User: Which surface of the target does this nanobody cover? The target is a ubiquitin-like domain-containing protein from Sclerotiniaceae.

Target: MRSSSRGPETPTPASRESKPEPGTGNDIGANSDKPKTIPIKVVDQQGTEITFKIKRNKPLQKIIDAYCSHKEIRDQKMVRFTFDGDRVQTNDTADSLEMDEEGRIDVFFEQQGGGLDN

Starting nanobody: QVQLQESGGGLVQAGGSLRLSCAASGSVTNIFRMGWYRQAPGKQREFVAISIDGVDVYAGSVKGRFTISRDNAKNTVYLQMNSLEPEDTAVYYCNVEWRGRDYWGQGTQVTVSA

Backbone model:
Amino acid sequence: MRSSSRGPETPTPASRESKPEPGTGNDIGANSDKPKTIPIKVVDQQGTEITFKIKRNKPLQKIIDAYCSHKEIRDQKMVRFTFDGDRVQTNDTADSLEMDEEGRIDVFFEQQGGGLDN
Amino acid sequence: QVQLQESGGGLVQAGGSLRLSCAASGSVTNIFRMGWYRQAPGKQREFVAISIDGVDVYAGSVKGRFTISRDNAKNTVYLQMNSLEPEDTAVYYCNVEWRGRDYWGQGTQVTVSA
């Protein structure tokens, strides 16, 4: 009995078996109770960096609050935080801004009375 | 009243690792901020790392080498210090903010020999 056996194709693996490569976005920690966190550096105008680690789905406002608390900035209107040139909004997250493996936020201090040459 | 018990300091060779722990005792719940500062001889106390409101914050001098974590069930904060350098030699202080007040430990010595 000559079934036309379907065995022709073991090799359609021209796709190579695409056995999941561990690095293909299938990190073992990604599906466990490890948090999906991202390092985000906040860089000021002088190049000083402070690194924050936060879950990608948490509001970046938490970084703004932590930065201002750490720098003893009472009035957050005195600082602007931008990602890729756009002001970070209250409900932005690393995910909503589509940050890659790490993020960069730039901080600019308002210069109250700066440039006084009286 | 919150009391802080630090442990894990000691002498280690450069390139080595230490893990600091700090447990907050007393009737505390929902601790807002826990963190670590350090003071080397002749220098001002400096920020190392804090865990606050779901965010971990690191000084640039320790990024990539130190990792802060906390166990809220035990009211304990940890600092994993890897790739230690002689410049990391300092007294390390635990700091906790609870109900709007800061609490400080007595400090634990970390000494990194060349």

Reply: It covers a strand, Glu49 to Ile54, and a helix face running from Lys62 to His70. All structures here are computed models, and the outcomes are predictions drawn from them, not measurements. Numbering is sequential along each chain, with no antibody scheme.

In the binder's CDR2, Asp56 and Tyr58 form backbone hydrogen bonds with target Lys53 and Thr51. Binder Val55 and Val57 rest against target Phe52, and binder Asp53 makes a salt bridge with target Lys62. From the framework, Phe47 meets target His70 and Lys63 pairs with target Glu49.

User: True or false: compared with the start, D56E changes predicted binding very little.

Reply: False; predicted binding improves, and this mutant becomes the running best. Binder Glu56 keeps the backbone hydrogen bond to target Lys53 and now also lies against that residue. The extra methylene probably gives the acidic side chain the reach to do so.

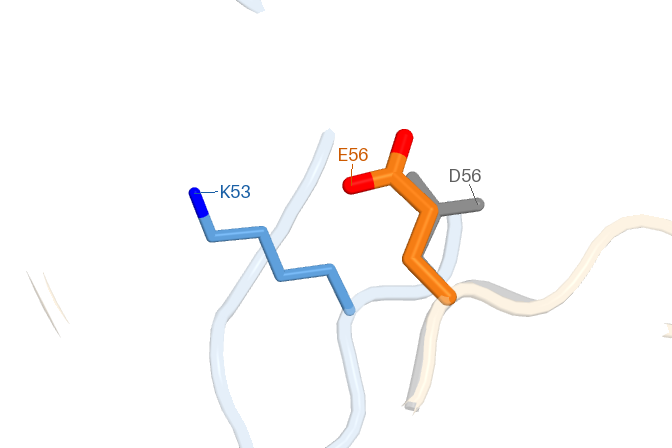
D56E beside target Lys53, with the old side chain gray, the new one orange and the target blue. In every panel, a dashed line is a polar contact in that particular model; the description keeps to bonds found in a majority of the models.

User: Would ordering D53H be expected to give me a better binder than I have now?

Reply: No, a worse one is predicted. Binder His53 touches target Asp65 and Ala66 and hydrogen-bonds to Ser69, while binder Ile52 also reaches Ala66. However, the salt bridge to target Lys62 disappears, and binder Val55 leaves target Phe52. The new contacts apparently cannot repay those losses.

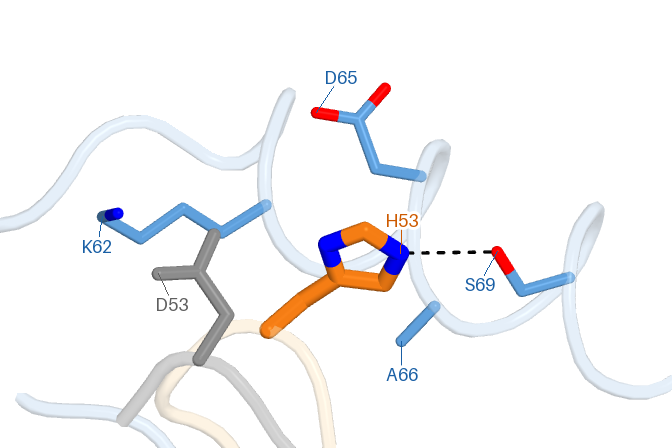
D53H with target Lys62, Asp65, Ala66 and Ser69.

User: Does D53R compromise recognition of the target?

Reply: Yes, predicted recognition suffers severely. The mutant has no reliable modelled placement, so its contacts are unknown. Replacing the acidic partner of target Lys62 with a positive side chain plausibly turns attraction into repulsion.

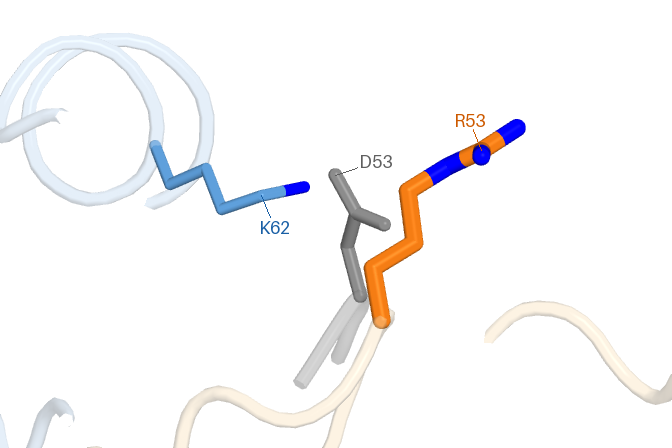
D53R superimposed on the earlier design's pose, near target Lys62.

User: True or false: compared with the running best, E56H changes binding very little.

Reply: False; predicted binding deteriorates sharply, and no trustworthy complex emerges. Binder Glu56 lies against target Lys53, and both acids fare better here than histidine, which suggests that negative charge matters beside that lysine.

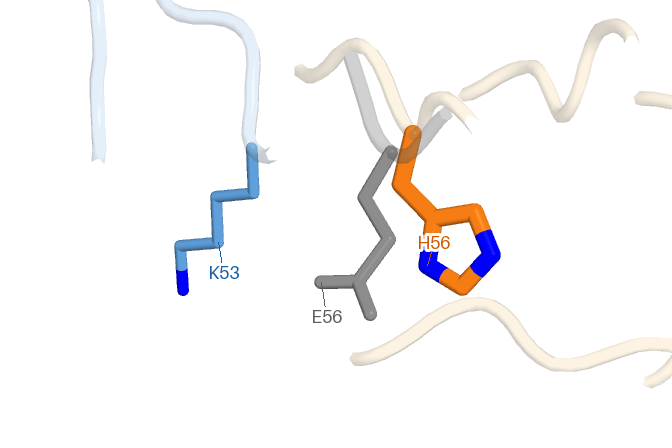
E56H next to target Lys53.

User: Would ordering Y58V give me a better binder?

Reply: No, a far worse one by prediction, with no dependable binding geometry. Binder Tyr58 bonds to the backbone of target Thr51 and leans on target Lys53. A short, branched valine probably cannot replace the ring's broad surface.

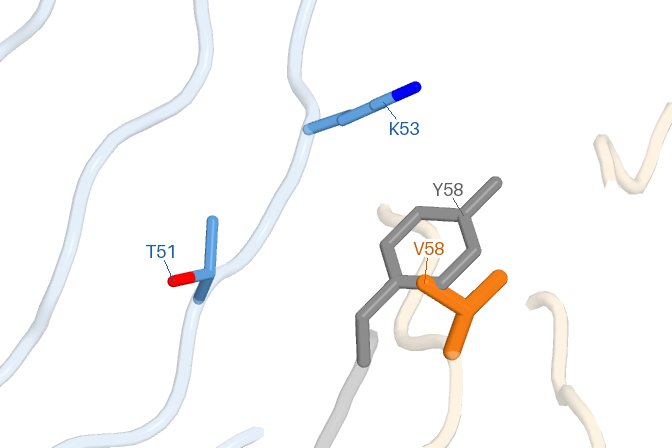
Y58V with target Thr51 and Lys53.

User: Does G54S compromise recognition?

Reply: No, predicted recognition is essentially unaffected, and Gly54 stays. Either residue at this CDR2 position only grazes target Lys53. The binder shifts on the target, without evident benefit or cost.

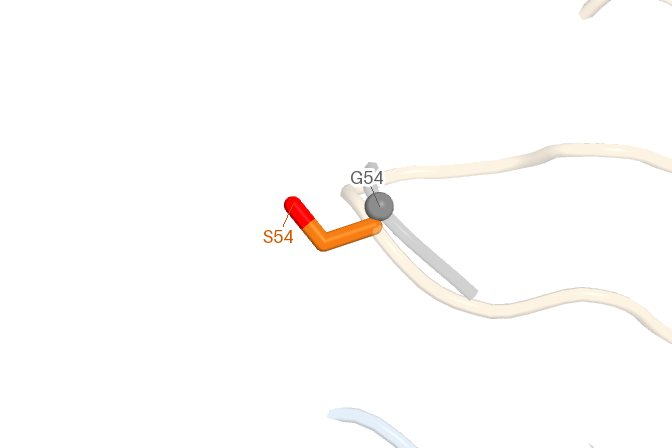
G54S, with no target residue near enough to draw.

User: True or false: V57P makes very little difference to binding.

Reply: False; modelled binding deteriorates. Binder Pro57 touches target Phe52 just as valine does, so the contacts do not explain the loss. Proline may strain the backbone between the two binder residues that pair with the target strand.

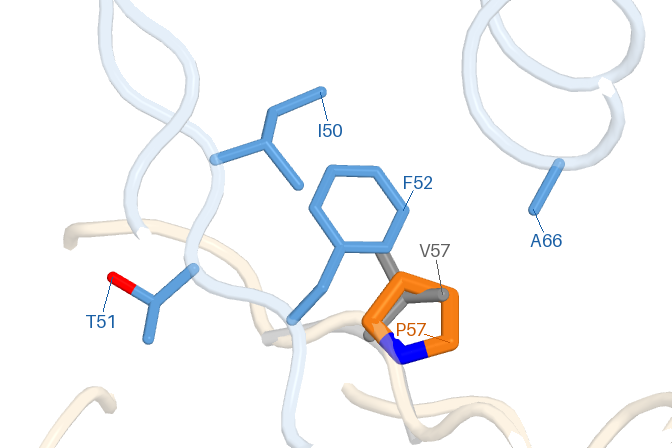
V57P among target Ile50, Thr51, Phe52 and Ala66.

User: Would D53K be a better binder to order than the running best?

Reply: No, it is predicted to be much worse. The salt bridge with target Lys62 gives way to a backbone hydrogen bond, and binder Ile52 gains contact with target Ala66. As with arginine, a positive charge seems poorly suited to facing a lysine.

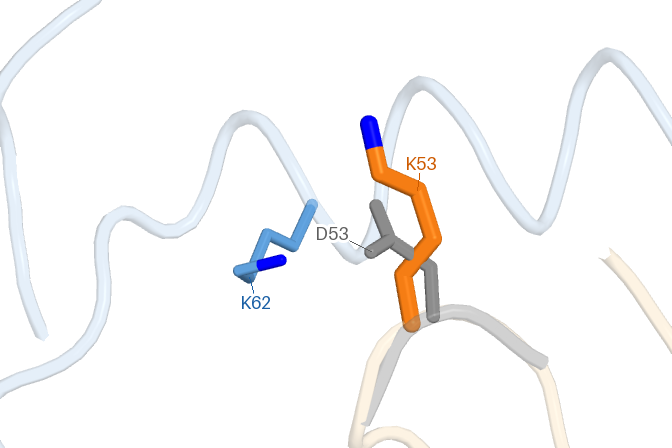
D53K beside target Lys62.

User: Does A59S compromise recognition of the target?

Reply: No, predicted recognition improves, and the edit joins D56E in the running best. Neither alanine nor serine at this CDR2 position touches the target steadily. Next door, however, binder Gly60 gains a backbone hydrogen bond with target Glu49, while binder Lys63 loses contact with target Thr51. Serine may act indirectly by extending the strand pairing.

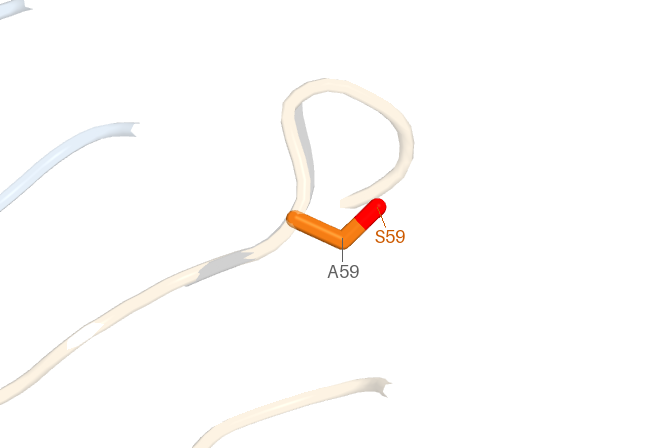
A59S, with no target residue within drawing range.

User: True or false: against the running best, V57M changes binding very little.

Reply: False; computed binding improves, and this edit is carried forward too. Where binder Val57 meets only target Phe52, Met57 also reaches Ile50, Ala66 and His70. Its long, flexible, nonpolar side chain appears to fill the groove between the target's strand and helix.

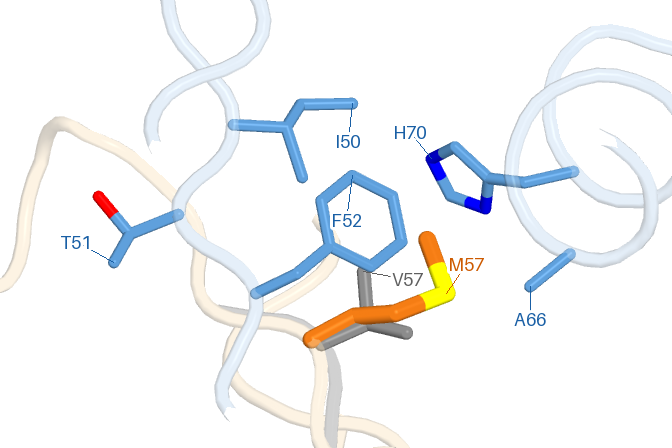
V57M among target Ile50, Phe52, Ala66 and His70.

User: Would ordering Y58M improve on what I have now?

Reply: No, expect a worse binder. Binder Met58 preserves the backbone bond with target Thr51 but loses the contact with target Lys53. A flat ring probably supports the lysine's hydrocarbon stem better than a flexible chain does.

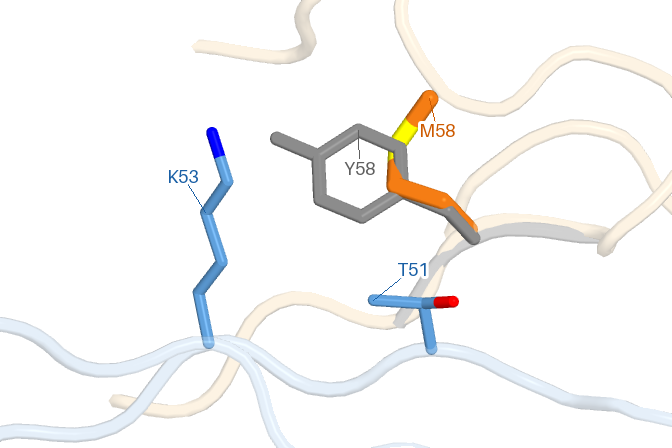
Y58M with target Thr51 and Lys53.

User: Does Y58R compromise recognition?

Reply: Yes, predicted recognition is compromised. Again the backbone bond to target Thr51 survives and the contact with target Lys53 goes, and this time the binder also shifts. Arginine lacks the aromatic ring, and its charge may be unwelcome near the lysine.

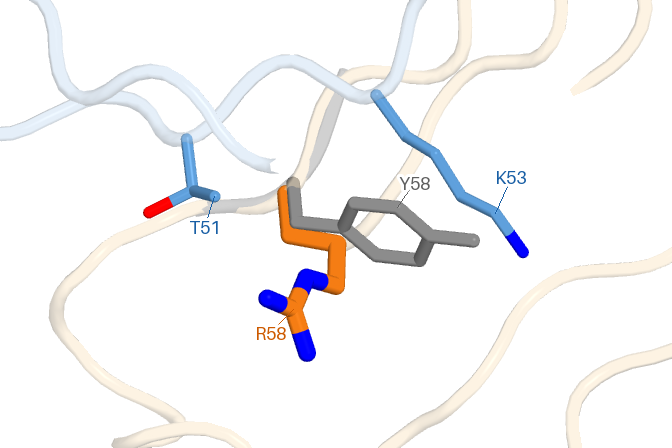
Y58R with target Thr51 and Lys53.

User: True or false: M57Y leaves binding nearly unchanged.

Reply: False; predicted binding falls steeply, and the mutant cannot be placed with confidence. The groove that binder Met57 occupies, beside target Phe52 and Ala66, is probably too tight for a rigid ring with a polar tip.

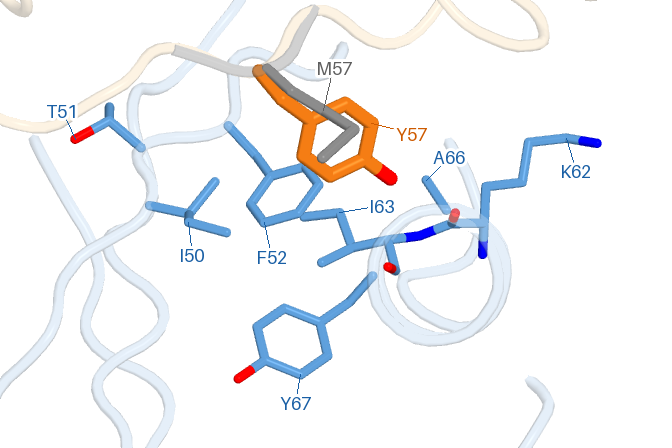
M57Y overlaid on the earlier design's pose, with target residues including Ile50, Phe52, Ile63, Ala66 and Tyr67.

User: Would ordering R33K give me a better binder?

Reply: No, an equivalent one is predicted, so Arg33 stays. This CDR1 arginine only brushes target Ser69, and lysine makes no lasting contact, so there seems little to lose.

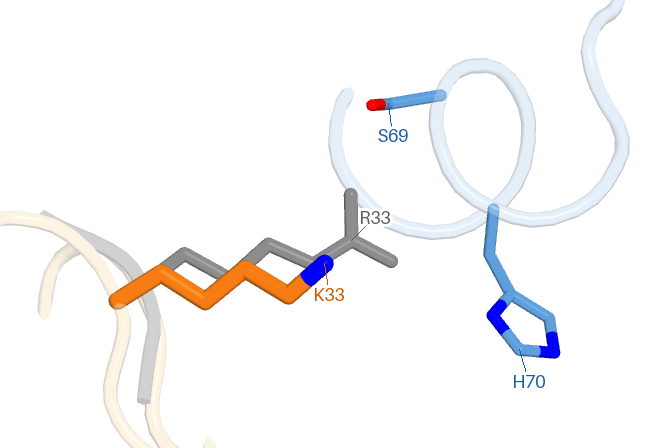
R33K near target Ser69 and His70.

User: Does Y58F compromise recognition of the target?

Reply: No, modelled recognition is about the same, and Tyr58 is retained. Binder Phe58 keeps both the backbone bond to target Thr51 and the contact with target Lys53, although binder Glu56 stops resting on that lysine. Set beside valine, methionine and arginine, this suggests that the ring matters and the hydroxyl is dispensable.

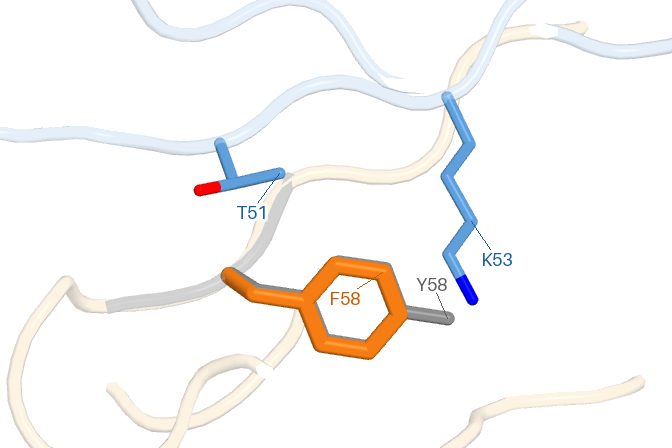
Y58F with target Thr51 and Lys53.

User: True or false: compared with the running best, R33L changes binding very little.

Reply: True, according to the prediction, and the edit is not kept. Binder Leu33 gives up arginine's faint touch on target Ser69. Since lysine and leucine both do about as well, charge here appears unimportant.

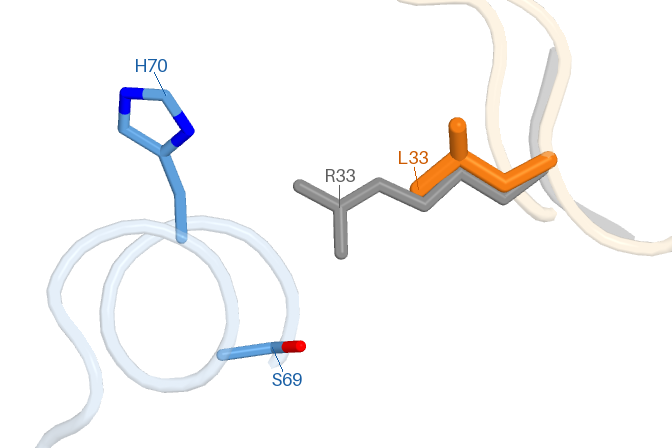
R33L near target Ser69 and His70.

User: Which design comes out best overall?

Reply: The mutant combining D56E, V57M and A59S. It is predicted to bind far better than the start, with a confidently modelled interface.

Final nanobody: QVQLQESGGGLVQAGGSLRLSCAASGSVTNIFRMGWYRQAPGKQREFVAISIDGVEMYSGSVKGRFTISRDNAKNTVYLQMNSLEPEDTAVYYCNVEWRGRDYWGQGTQVTVSA

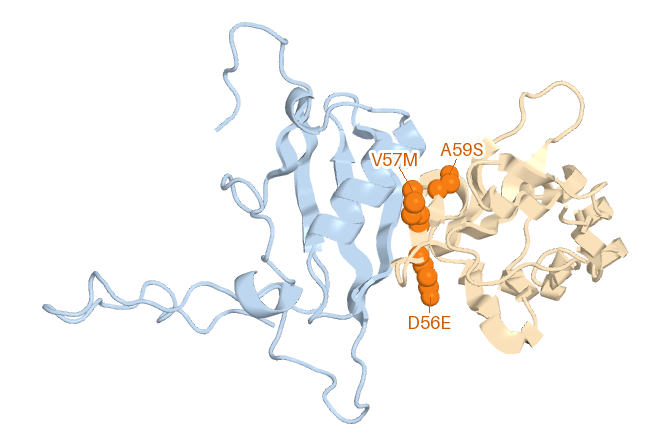
The whole final complex, with the target pale blue, the binder pale orange and the side chains changed by D56E, V57M and A59S as orange spheres.

User: What does this target want from a binder?

Reply: The predictions favor a binder that pairs its backbone with the target strand while filling the groove beside it. Binder Glu56, Tyr58 and Gly60 bond to target Lys53, Thr51 and Glu49, with binder Ser59 apparently helping indirectly. Binder Phe47, Val55 and Met57 supply the nonpolar surface that covers target Ile50, Phe52 and the adjoining helix.

Among the binder side chains tried, the predictions prefer aspartate at 53 facing target Lys62, glutamate at 56 and an aromatic ring at 58 against target Lys53, and flexible, hydrophobic methionine at 57. They disfavor histidine or positive charge at 53, histidine at 56, proline or tyrosine at 57, and losing the ring at 58. The edits tried at 33 and 54 make little difference.